Designing a nanobody against a Paenibacillus ATP-dependent DNA ligase family protein

Target sequence: MAPRTSPVIPTGPEWGYQIKWDGVRTLVRLDGNGGVEIFSKRVVPRNDRFPEIVELLSPLRIGACVLDGEIAYFDGKRPNFQRVLVGVNRKKFDDNLIFVAFDMLYDDGEDIRQLPFKDRFAKLAERLPVKTPRLFVTDLMHDGPALWEWVNTREWEGIISKRLDSPYV

Starting nanobody, numbered sequentially along the chain: QVQLQESGGGLVQAGGSLRLSCAASGITIDDAVLAWYRQTPGKQRERIAIINANGNTKYVDSVKGRFTISRDDAKNTMYLQMNSLIPEDTAVYYCNLLELIGGRMKDFWGRGTQVTVSS

Predicted complex (target, then binder):
Amino acid sequence: MAPRTSPVIPTGPEWGYQIKWDGVRTLVRLDGNGGVEIFSKRVVPRNDRFPEIVELLSPLRIGACVLDGEIAYFDGKRPNFQRVLVGVNRKKFDDNLIFVAFDMLYDDGEDIRQLPFKDRFAKLAERLPVKTPRLFVTDLMHDGPALWEWVNTREWEGIISKRLDSPYV
Amino acid sequence: QVQLQESGGGLVQAGGSLRLSCAASGITIDDAVLAWYRQTPGKQRERIAIINANGNTKYVDSVKGRFTISRDDAKNTMYLQMNSLIPEDTAVYYCNLLELIGGRMKDFWGRGTQVTVSS
Repeated sequence: MAPRTSPVIPTGPEWGYQIKWDGVRTLVRLDGNGGVEIFSKRVVPRNDRFPEIVELLSPLRIGACVLDGEIAYFDGKRPNFQRVLVGVNRKKFDDNLIFVAFDMLYDDGEDIRQLPFKDRFAKLAERLPVKTPRLFVTDLMHDGPALWEWVNTREWEGIISKRLDSPYV
Repeated sequence: QVQLQESGGGLVQAGGSLRLSCAASGITIDDAVLAWYRQTPGKQRERIAIINANGNTKYVDSVKGRFTISRDDAKNTMYLQMNSLIPEDTAVYYCNLLELIGGRMKDFWGRGTQVTVSS
């Protein structure tokens, strides 16, 4: 119930902004032929934890790539981090587990982490066009304070500010 | 097919007032963040006023105390009351609507309305 104060959000044409989806940071390797490998941020294999996401990604035929994104539980209204963590309690298919991509690290085997974020994001958006409510690229917005007002009003986790010319870190 | 239509612009003498309206169709404004931007030739668009779904407002310093943003969710319309206008307020004014649709964050823009403040 405590009120949230506005963060200091950098502004200017060099910045882009994305919703910070409240879930589990996930690296995804697609081999281009239906092979899917899911890793934690620390490159620990996670396929067994998220079979729904492997199943969601395996029909893709978008070529070999490595994506950076978030596995979230999203019912159309609000992300629920607790529901992402409760893997052992899943008894049926859970259509609310989604994958939201926000960066691309490898493009057909080429390491693109040193390209500017703007260029990596453009490649991501071209490679993985938004198709379903469960699998999409998060939007890159250009007014951070406005995005913050939307996020804060709904008490979502926050936003991420990214320099458009930055390499992947 | 979301559309935003600004109205109420025009020519006004310094010290005068105008009220801009922005009517939305194809989307309800109830949960959206709404804003007014303005742009002079050769410059980037500047957000001058913003109102969130709870009715809380923020303004840039150059318009604080003179301009008031408001929303009427029942009429699906937002407003900008502009008082004590000065020639520096001359610009094209745009309304903006920010909302999540199907997991996707969308910006919608009006076509803009010209405000010209003569000395």

All structures here, and all judgments of whether binding rises, falls or holds, are computed rather than measured.

1. The starting nanobody is the template, meaning the best design so far. Its A53 (CDR2) grazes target T153, while M105 (CDR3) packs against target D139, M141, L147 and W150 and makes a backbone hydrogen bond to D139. Does A53V/M105F sacrifice binding strength? Yes, predicted strength falls sharply, and no reliable pose emerges. A rigid ring may fit poorly where flexible methionine lies, but either replacement could be responsible.

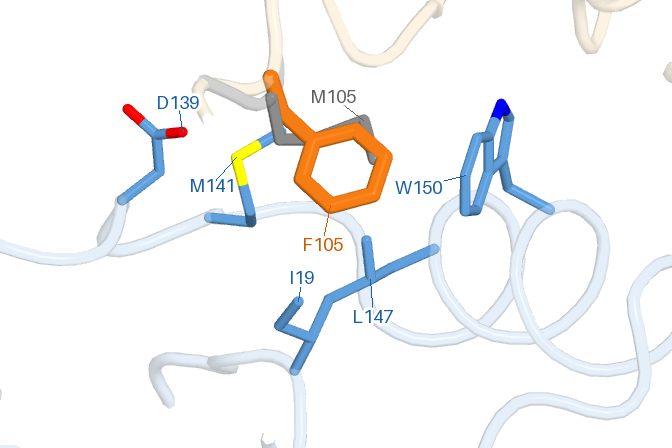
M105F is shown with target I19, D139, M141, L147 and W150, with the old side chain gray, the new one orange and target residues blue. Dashes in these pictures mark polar contacts in a single prediction; the discussion ignores those that don't recur across predictions.

2. Binder R104 (CDR3) rests on target F136 and D139, forming a salt bridge with the latter. Does R104S leave affinity intact? No, predicted affinity drops steeply. Serine only brushes target K131 and D139, probably because it lacks both arginine's reach and its charge.

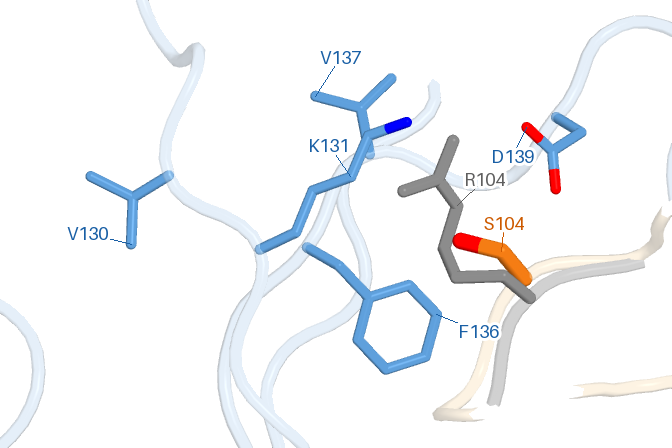
R104S is shown with target K131, F136 and D139.

3. Binder N54 (CDR2) lies against target T153, and M105 against target D139, M141, L147 and W150. Predict the consequence of N54G/M105L for engagement. It is probably much weaker, and the complex cannot be modelled with confidence. Branched leucine may be a poor match for the methionine site, though glycine also removes a side chain and could loosen CDR2.

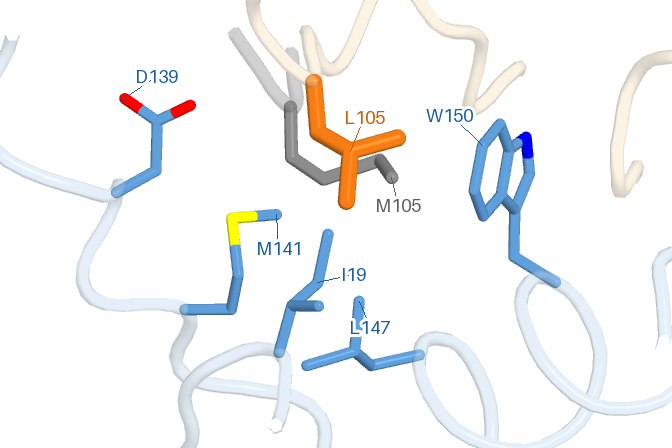
M105L is shown with target D139, M141, L147 and W150.

4. Binder L100 (CDR3) packs against target W150 and W156, while R104 pairs with target D139. Does the L100Y/R104V variant gain or lose affinity? It is predicted to lose a great deal, and its placement is uncertain. Removing the salt bridge could suffice, given R104S, so tyrosine's own effect is unknown.

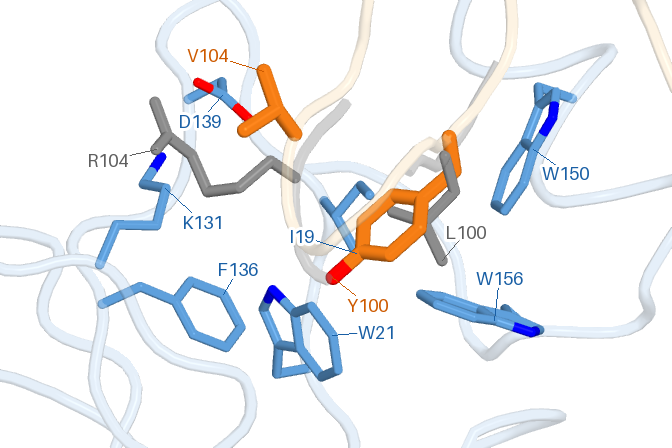
L100Y/R104V is shown with target W21, F136, D139, W150 and W156.

5. Binder D31 (CDR1) holds target R154 through a salt bridge and a backbone hydrogen bond, and L100 meets target W150 and W156. Would D31E/L100M tighten or loosen the grip? It is predicted to tighten it, and this variant becomes the template. E31 keeps both bonds, and M100 extends its packing to target I19 and W21, although binder I50 slips off target E149. Methionine plausibly fills this hydrophobic pocket more completely, but glutamate may share the credit.

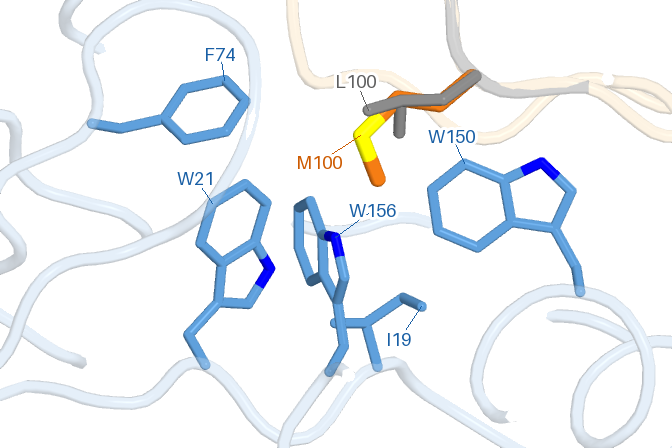
L100M is shown with target I19, W21, F74, W150 and W156.

6. Binder V33 (CDR1) packs against target E149 and W150, and K58 (CDR2) forms a salt bridge with that same glutamate. Does V33M/K58E bind less or more avidly than the template? Far less avidly, by prediction. M33 adds contact with target A146, but E58 puts a negative charge beside E149, and binder E31 and E99 lose bonds to target R154 and W150, respectively. Repulsion is a likely cause, though methionine may contribute.

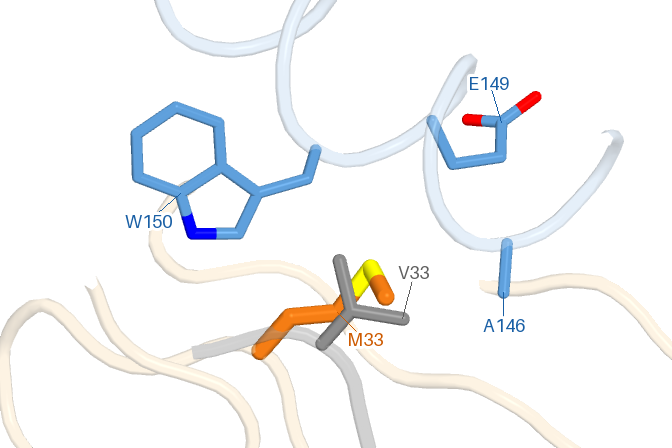
V33M is shown with target A146, E149 and W150.

7. Binder E31 pairs with target R154, and I50 (CDR2) sits against target A146. Does E31W/I50K cost binding strength? Yes, the computed loss is large, with no dependable pose. Tryptophan cannot form the salt bridge and lysine brings charge to a nonpolar contact, so either might be harmful.

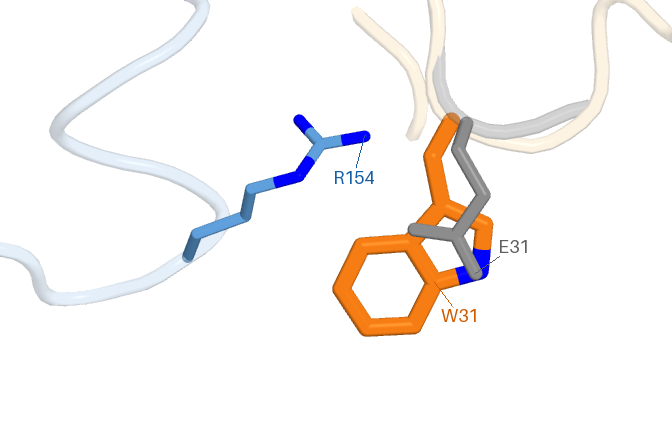
E31W is shown with target R154, with the variant laid onto the earlier design's pose.

8. In the current template, binder N54 only skims target T153. Does N54R preserve affinity? Yes, predicted affinity is about the same, and the template stays. Arginine packs against T153 and hydrogen-bonds to its backbone. These gains may merely offset the cost of ordering and desolvating a long side chain.

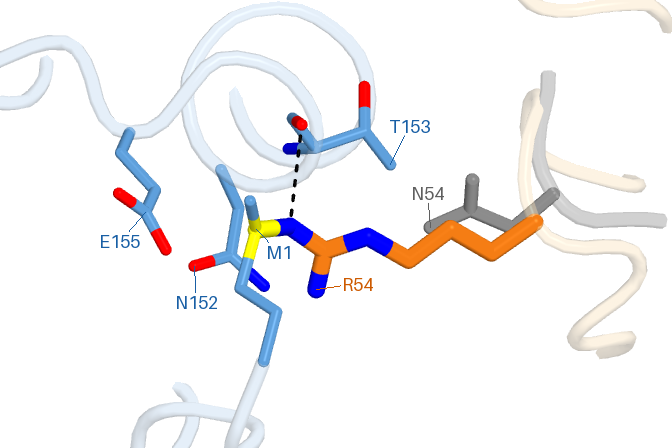
N54R is shown with target N152, T153 and E155.

9. Binder I50 contacts target A146, while K106 (CDR3) lightly touches target M141. Predict how I50T/K106I affects engagement. It probably becomes much weaker. Neither new residue keeps a stable target contact, and binder N52 stops packing against target T153. Smaller, more polar threonine may leave A146 uncovered, but the two replacements cannot be judged separately.

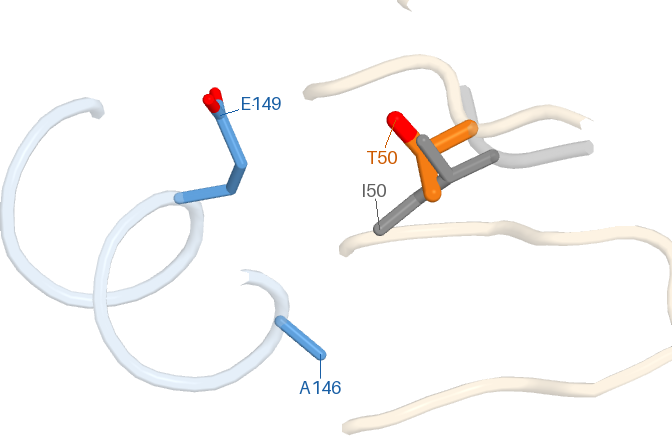
I50T is shown with target A146 and E149.

10. Binder G102 (CDR3) grazes target P133, and M105 spans target D139, M141, L147 and W150. Explain whether G102R/M105V gains or loses affinity. It loses heavily in the prediction. R102 still only grazes P133, while V105 packs against just I19 and W150 of the target and lacks the backbone bond to D139. Valine seems a poor fit, although giving up glycine could also distort the loop.

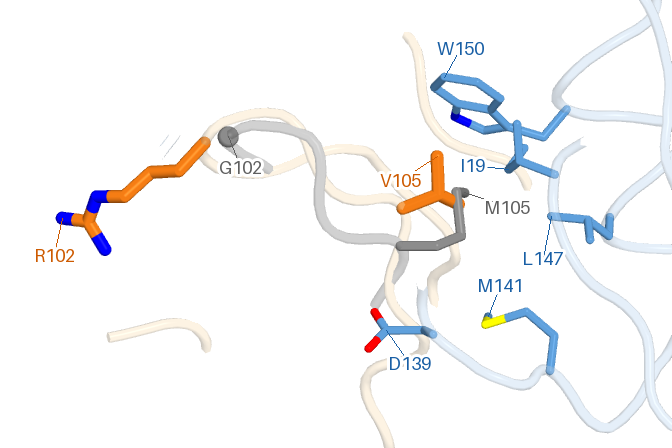
M105V/G102R is shown with target I19, D139, M141, L147 and W150.

11. Binder V33 lies on target E149 and W150, while G103 (CDR3) makes only faint contact with target W21, F74, F136 and D139. Would V33I/G103S tighten or loosen the grip? Likely neither: predicted binding is about level, and the template is kept. I33 retains valine's partners, and S103 packs against target F136 and hydrogen-bonds to the backbone of target P133. Binder R104 loses its own F136 contact, so gains and losses may cancel.

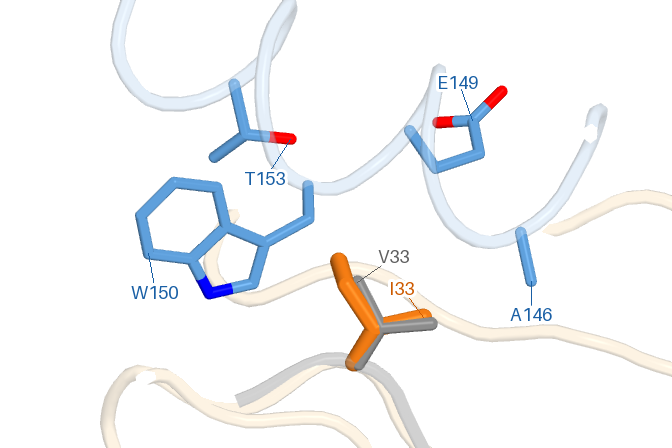
V33I is shown with target A146, E149, W150 and T153.

12. Binder M100 nestles among target I19, W21, W150 and W156. Does the M100D variant bind less or more avidly? It is predicted to bind far less avidly. Of those partners, aspartate keeps only W150. It probably leaves the pocket underfilled while placing a charge in nonpolar surroundings.

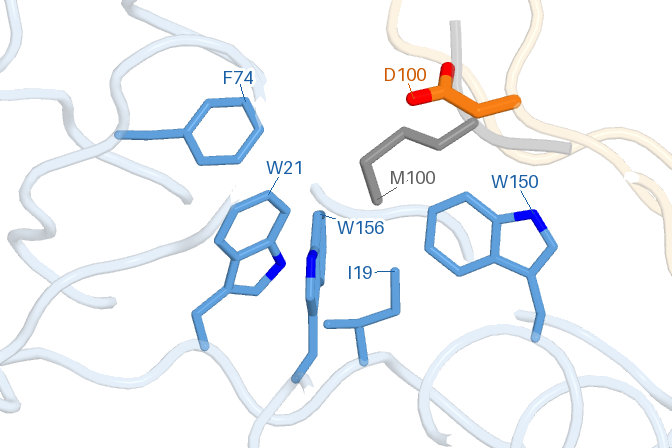
M100D is shown with target I19, W21, F74, W150 and W156.

13. Binder A32 (CDR1) has only a glancing contact with target R154. Does A32M sacrifice binding strength? Yes, predicted strength falls greatly. Methionine finds no lasting target partner, and neighboring E31 loses its salt bridge to R154, although binder K58 gains a hydrogen bond to target S6. The extra bulk may reshape CDR1, but the contacts explain the loss only partly.

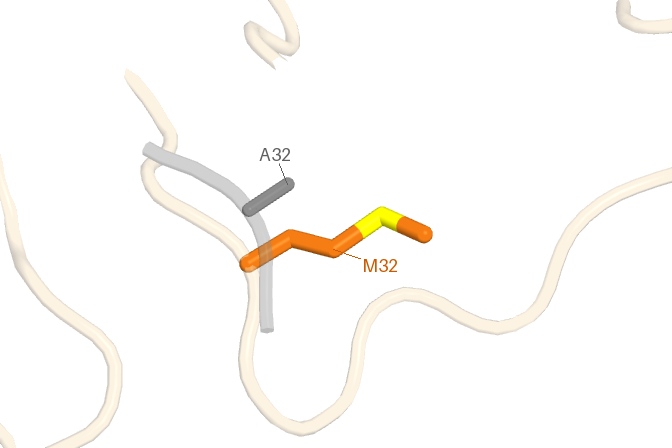
A32M is shown with no target residue close enough to be drawn.

14. Binder L98 (CDR3) packs against target A146. Does L98V leave affinity intact? No, computed affinity drops markedly. Valine merely brushes target M141, A146 and W150, and contacts gained elsewhere do not compensate. The shorter side chain probably leaves a gap.

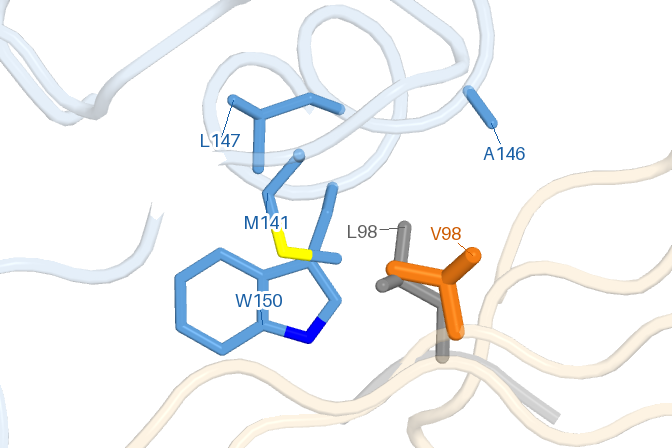
L98V is shown with target M141, A146, L147 and W150.

15. Binder A53 skims target T153, and L98 meets target A146. Predict the effect of A53Q/L98F on engagement. It is probably far weaker. Yet Q53 hydrogen-bonds to target R154, and F98 packs against target M141, A146, L147 and W150. Binder M100 loses target W21, which may signal crowding, but the contacts give no clear explanation and neither replacement is isolated.

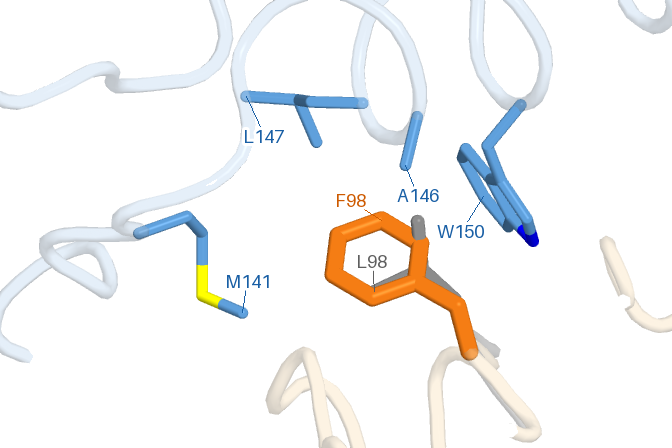
L98F is shown with target M141, A146, L147 and W150.

16. Binder G103 lies in loose contact with target W21, F74, F136 and D139. Does G103V gain or lose affinity against the template? It gains predicted affinity and becomes the new template. Valine packs against target F74, P133 and F136. Binder R104 gives up F136 but keeps its salt bridge, and I50 regains target E149. Valine likely covers a hydrophobic patch that glycine leaves open and that polar serine, in variant 11, covers less fully.

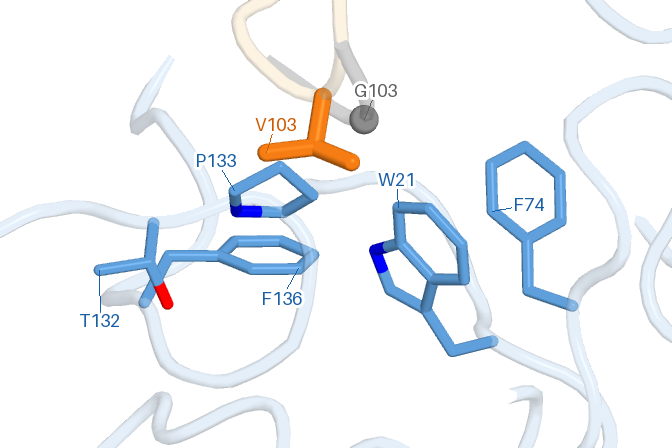
G103V is shown with target W21, F74, P133 and F136.

17. Binder R104 forms its salt bridge with target D139, and M105 packs against target D139, M141, L147 and W150. Would R104Y/M105W tighten or loosen the grip? It is predicted to loosen it greatly. Y104 lies against target K131, F136 and D139 without the charge pairing. W105 keeps the backbone bond and reaches target I19, W21 and W156, while binder M100 loses target W21 and V103 loses target P133. The missing salt bridge, crowding by tryptophan, or both may outweigh the added contacts.

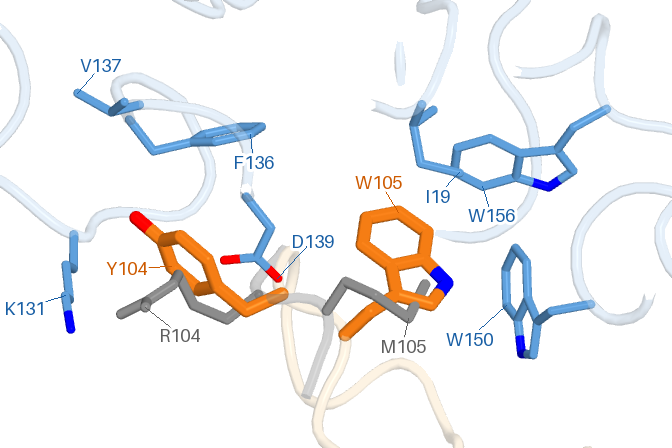
M105W/R104Y is shown with target I19, K131, F136, D139, W150 and W156.

The best design is variant 16, carrying D31E/L100M/G103V. It has a confidently modelled interface and is predicted to bind far better than the starting nanobody.

Final sequence: QVQLQESGGGLVQAGGSLRLSCAASGITIDEAVLAWYRQTPGKQRERIAIINANGNTKYVDSVKGRFTISRDDAKNTMYLQMNSLIPEDTAVYYCNLLEMIGVRMKDFWGRGTQVTVSS

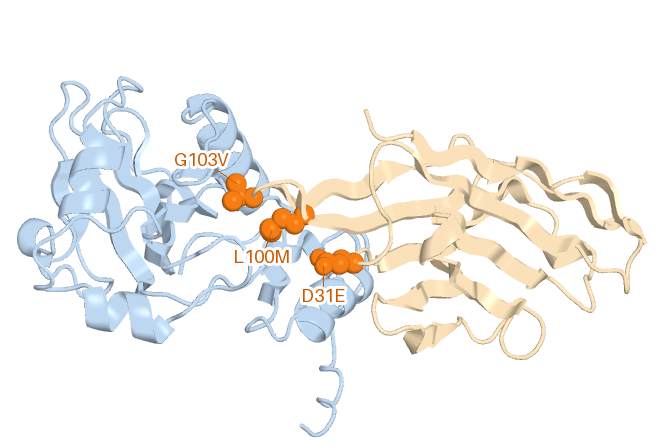
The final complex is shown with the target pale blue, the binder pale orange and the side chains that differ from the start as orange spheres.

The predictions favor a CDR3 with well-fitted aliphatic side chains: methionine at binder position 100 against target W21, W150 and W156, valine at 103 against target F74, P133 and F136, and leucine at 98 against target A146. They also favor keeping binder M105 and I50, although these are only ever replaced alongside another residue.

Around this core, the models favor complementary charges: binder R104 against target D139, K58 against target E149, and E31 and E99 against target R154. Binder framework residues Y37 and R47 bond to target D143, but go untested. Binder position 54 tolerates arginine, and 33 appears to accept isoleucine.

The predictions disfavor charge in the pocket at binder position 100, shortening 98, enlarging 32, and breaking or reversing the salt bridges. Every variant that introduces an aromatic ring also fares poorly, though each carries a second replacement. This target appears to reward close fit and matched charge more than added contact alone.